The target is an SRPBCC domain-containing protein from a Leptospiraceae bacterium.

Target sequence: MALLDRAKEEVRAEIYEVEVIRASVREVFEAMTNARIIDEWGAGPSRFQARPGGKFFLWDGEMFGMVCEVQAPVRIVYTLREHWWDPDWKDSMVCWTLKEVDRGTELTLSHSGLPGRKVREAHRDGWGEYFLGPMKAYLEYSRS

The starting design is an 81-residue minibinder: MRLPSEADFDRIEEFIDRYISGSPLYPPFSFLLFKMRALASSDDEESRRALRRIRRFFRRKLRRYAERNGIDGEDVLELLD

The site on the target includes a helical stretch from R117 to Y130, a loop bearing H83, W84, D86 and W89, and a patch around P45, W59, D60 and E62. The binder meets it mainly with its second and third helices. None of these binders was made or tested, so all structures and binding effects are predictions. Each round applies one or two swaps to the current lead, initially the starting design.

What happens with L39R+S42N, given that the binder's L39 rests on the target's W84 and its S42 on K118? Computed binding goes down, and the starting design stays. The binder adopts a different pose, in which neither new residue holds a steady contact. Arginine may be unwelcome near the positive K118, but the two swaps cannot be judged separately.

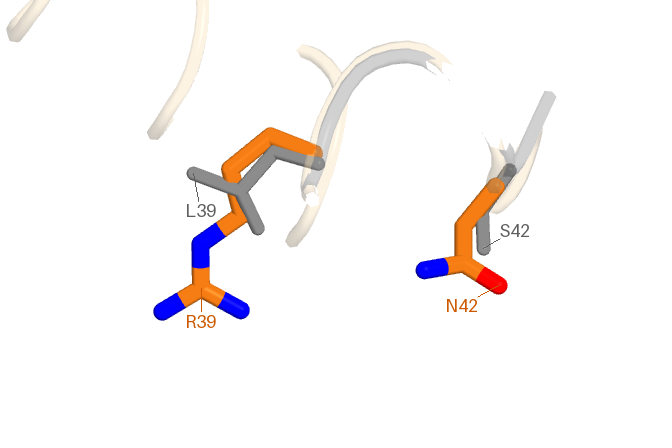
L39R+S42N, with the old binder laid onto the new pose, old side chains gray and new ones orange; target residues, blue in close-ups, are too distant to be drawn. Here and below, any dashes link polar atoms that lie close in one sampled model; the text follows the consensus of the predictions, so the two can differ.

In the binder's third helix, R49 forms a salt bridge with the target's D86. How does R49M fare? The predicted effect is neutral, and the swap is not kept. Methionine finds no stable partner, but the binder's R53 now pairs with D86, which probably compensates.

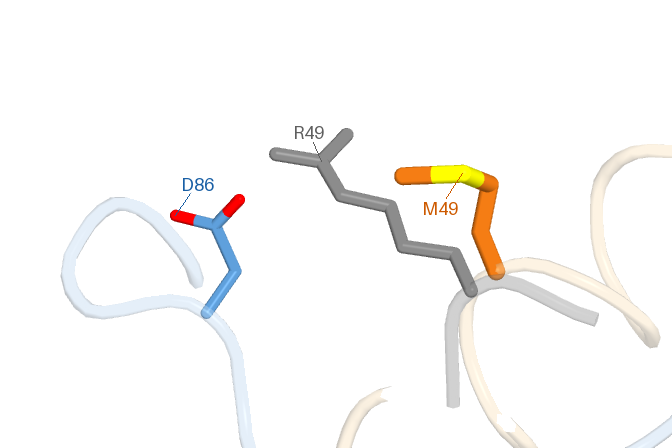
R49M beside the target's D86.

The binder's A50 lies against the target's W84, while D75, in the fourth helix, has no lasting target contact. What does A50N+D75E do? Computed binding goes up, and this becomes the current lead. N50 still lies against W84, and E75 stays off the interface. The larger asparagine may fit the ring more closely, but the contacts neither explain the gain nor show which swap supplies it.

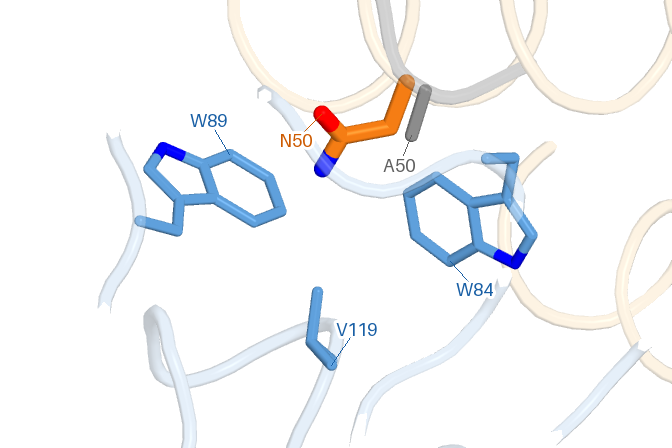
A50N with the target's W84, W89 and V119.

What comes of L32F, at a second-helix position that leans on the target's E62? The predicted effect is positive, so F32 is carried forward. It keeps the E62 contact, and the binder's E46 now also presses against the target's K118. A broad ring plausibly covers the carbon portion of the glutamate better than leucine does.

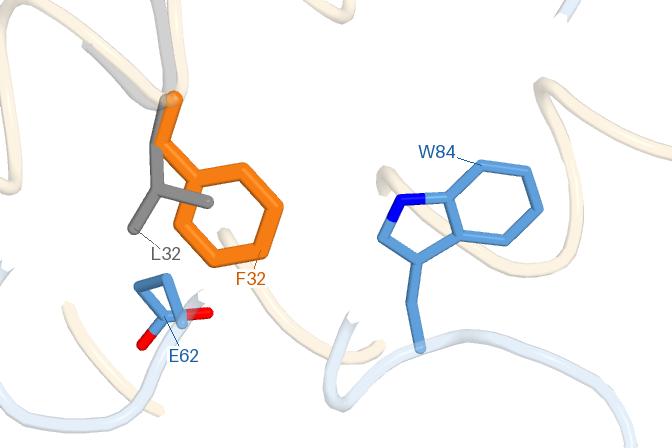
L32F with the target's E62 and W84.

By now the binder's L39 sits among the target's W84, K118 and V119, while L77 has no regular partner on the target. Where does L39F+L77E lead? Computed binding rises, and both swaps join the current lead. F39 keeps those neighbors and reaches A122, which the binder's A38 gives up. The binder's K61 also settles against D60 and E62. The ring may fill this largely nonpolar recess better, though E77 could contribute without touching the target.

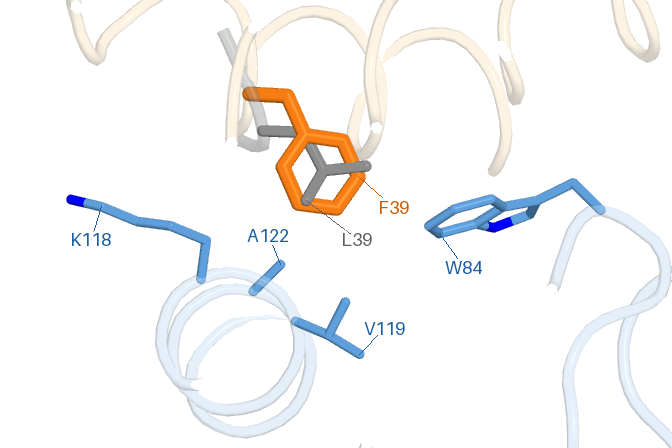
L39F amid the target's W84, K118, V119 and A122.

The binder's P27 only grazes the target's G42, G44 and W59, whereas F57 lies on H83 and W84. What follows from P27A+F57V? The predicted effect is negative, and the pair is dropped. Both new residues keep the same neighbors, but the binder's S30 loses its hydrogen bonds to Y130, and E46 its bond to the R117 backbone. Valine probably covers the two target rings less well, although either swap could be responsible.

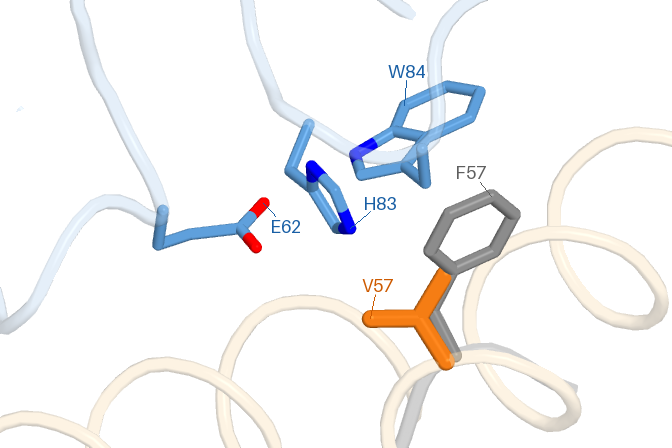
F57V with the target's E62, H83 and W84.

What about P27A+I54V, which combines the swap at that lightly touching proline with a trim to an isoleucine on the target's W84? Computed binding holds about level, and the current lead stands. V54 still meets W84, and A27 skims the same residues as proline. The bonds from the binder's S30 to Y130 vanish again, so losing them need not be costly. The previous decline now looks more likely to involve F57V.

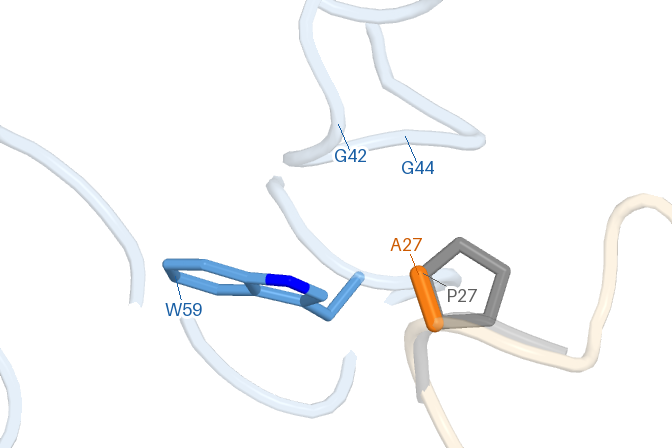
P27A near the target's G42, G44 and W59.

How does I54V do alone, taking one carbon from that contact with the target's W84? The predicted effect is negligible, and I54 stays. Valine maintains the contact, so the extra carbon appears dispensable. The binder's S30 keeps its bonds this time, pointing to P27A as the cause of their loss.

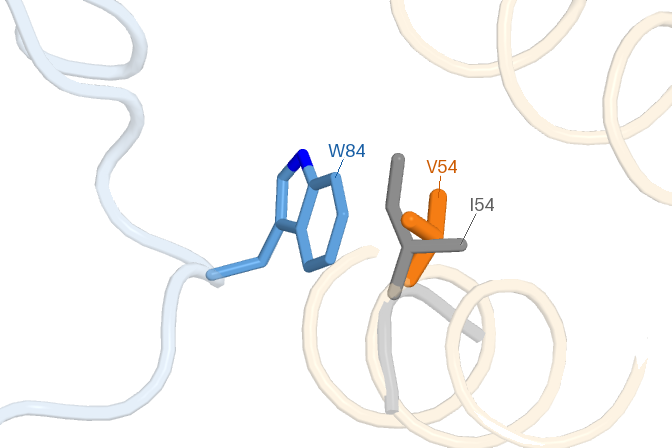
I54V against the target's W84.

The binder's N50 also touches the target's W84. What is the result of N50L? Computed binding hardly moves, and asparagine is retained. Leucine reaches further, adding W89, K118 and V119, but the binder's E46 loses its hydrogen bonds to the backbone of R117 and K118. The new nonpolar contacts may simply be offset by the lost polar ones.

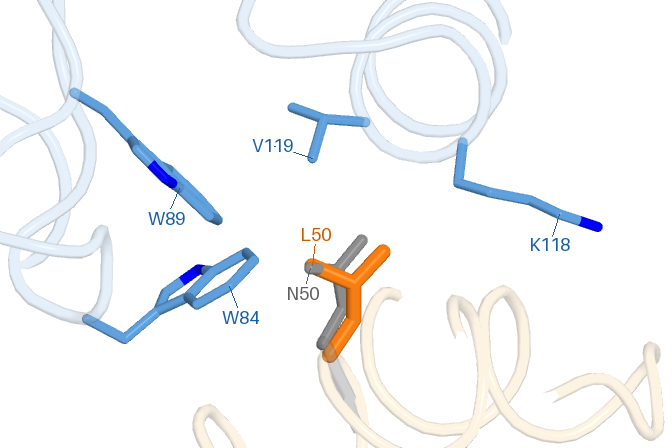
N50L among the target's W84, W89, K118 and V119.

The binder's S30 hydrogen-bonds to the target's Y130, including through a backbone atom, and F32 covers E62. What does S30R+F32L bring? Computed binding falls, and neither swap is adopted. R30 just brushes Y130, while L32 remains on E62. Undoing the earlier L32F gain could account for the decline, so the cost of arginine itself is uncertain.

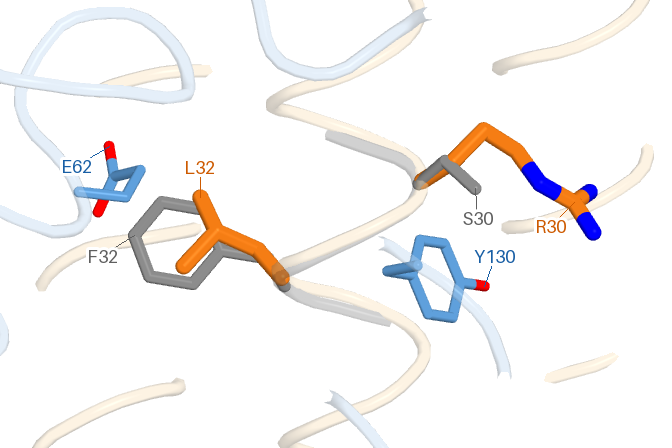
S30R+F32L with the target's E62 and Y130.

The binder's E46 nestles against the target's G116 and K118 and hydrogen-bonds to the backbone of R117 and K118. How does E46W turn out? The predicted effect is negative, so E46 remains. Tryptophan contacts W89, K118 and V119 but makes neither backbone bond. Glutamate likely suits this spot because its carboxylate can accept bonds from exposed amide groups at the start of a positively charged stretch of helix.

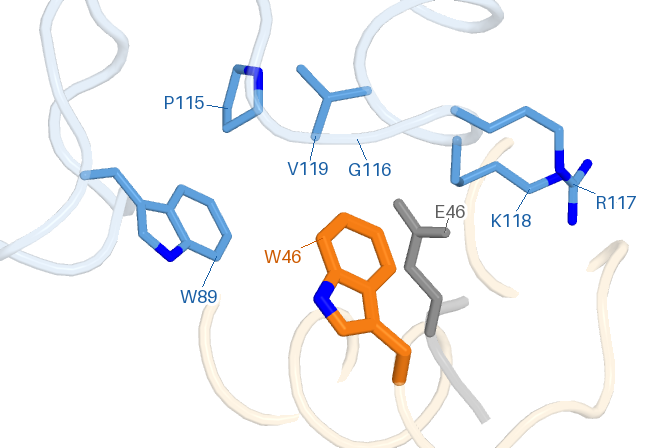
E46W with the target's W89 and P115 through V119.

What does P27A+P28A do, when the binder's P27 has only glancing contacts and P28 sits on the target's P45, W59 and D60? Computed binding goes down, and both prolines stay. A28 holds only W59, and the binder's S30 again loses its bonds to Y130. Since P27A was tolerated alongside I54V, the likelier cause is losing the P28 ring, which supplies both nonpolar surface and rigidity.

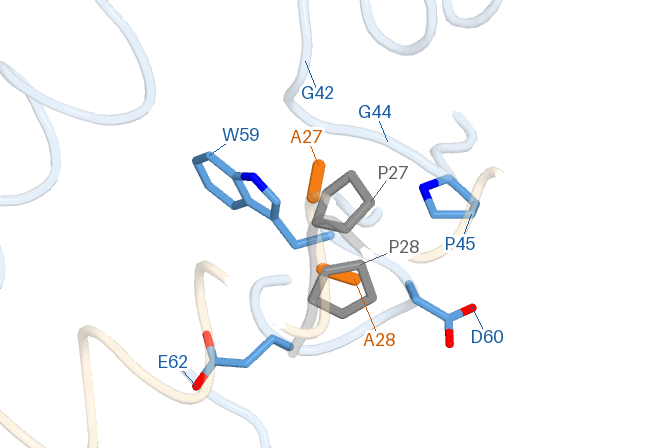
P27A+P28A near the target's G42, G44, P45, W59, D60 and E62.

The binder's L25 rests on the target's P45 and D60, and S30 bonds to Y130. What is the effect of L25N+S30W? The predicted effect is strongly negative, and the pair is discarded. N25 scarcely reaches D60, and W30 lies on Y130 without hydrogen bonding. The binder's P28 also leaves P45 and D60, and F34 leaves G126. Lost nonpolar cover and added bulk may together unseat this end of the helix, but their shares are unknown.

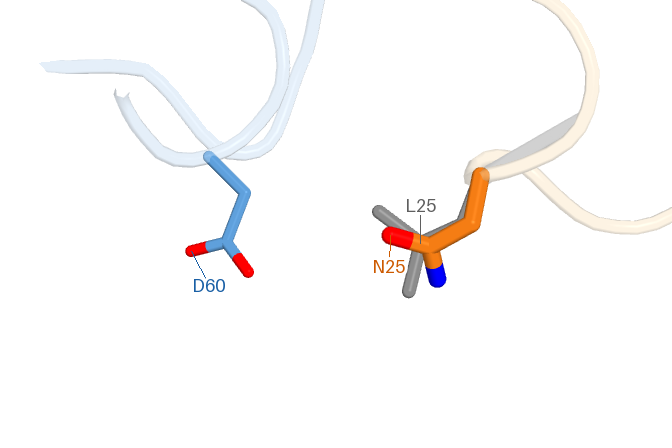
L25N near the target's D60, with the old binder laid onto the new pose.

What happens when F39Q puts a polar side chain in place of the binder's ring among the target's W84, K118, V119 and A122? Computed binding is essentially unchanged, and F39 is kept. Glutamine gives up that packing but hydrogen-bonds to the K118 backbone, while the binder's K35 moves against W84. The position seems able to work through either packing or a well-placed bond, so an aromatic ring is not essential.

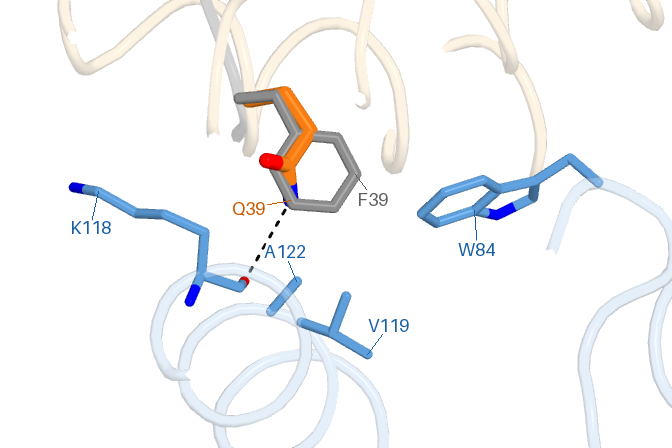
F39Q with the target's W84, K118, V119 and A122.

How does E46L fare, with leucine replacing the binder's glutamate that bonds to the backbone of the target's R117 and K118? Down goes computed binding, leaving the current lead in place. Leucine makes no lasting target contact. Two nonpolar replacements of different sizes have now done worse, which suggests that glutamate's charge and hydrogen bonding are what count.

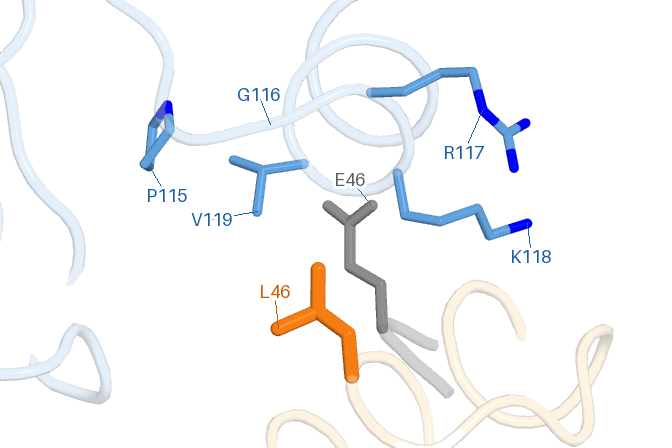
E46L beside the target's P115 through V119.

What results from S30M+F57A, which alters both the binder's serine bonded to the target's Y130 and its ring on H83 and W84? The predicted effect is negative, and the swaps are set aside. M30 and A57 make only faint contact with those partners, and the binder's E46 loses its bond to R117. The decline fits the earlier one involving a smaller residue at 57, though neither position was changed alone.

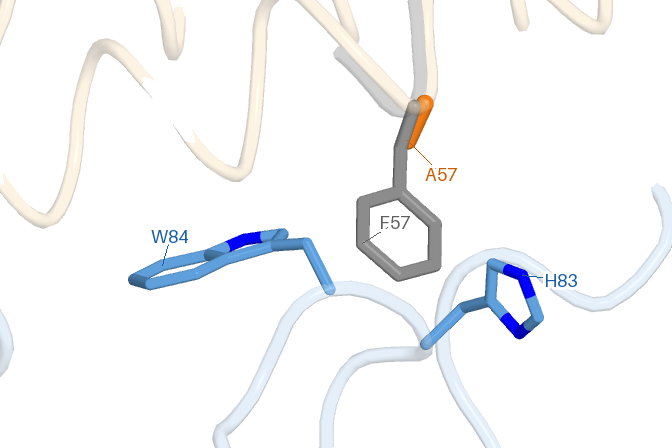
F57A with the target's H83 and W84.

The best design overall carries L32F+L39F+A50N+D75E+L77E. Its predicted binding is far better than the start's, and its interface is modelled with confidence.

Final sequence: MRLPSEADFDRIEEFIDRYISGSPLYPPFSFFLFKMRAFASSDDEESRRNLRRIRRFFRRKLRRYAERNGIDGEEVEELLD

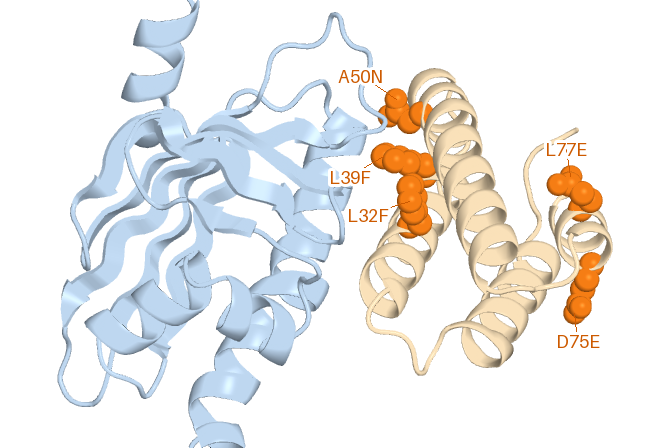
The final complex, with the target pale blue, the binder pale orange and side chains that differ from the start shown as orange spheres.

The predictions favor a binder that covers the target's exposed rings and meets its polar groups at their edges. The clearest preferences, each shown by single swaps, are phenylalanine over leucine at binder position 32, against the target's E62, and glutamate at 46, against the R117 and K118 backbone.

Around the target's W84 there is some freedom. Binder position 39 accepts phenylalanine or glutamine, 50 asparagine or leucine, and 54 isoleucine or valine. Paired swaps suggest, less firmly, keeping a large ring at 57 over H83 and W84, nonpolar L25 and P28 over the P45 patch, and a small serine at 30 beside Y130. The binder's F31 and F34 also pack on Y130, and K35 and K61 pair with acidic target residues, but these were never varied.

The predictions argue against nonpolar replacements at binder position 46 and, more tentatively, against arginine at 39, bulk at 30, a polar residue at 25, and smaller side chains at 28 or 57. Added contacts offer no assured gain in computed binding when they displace existing hydrogen bonds.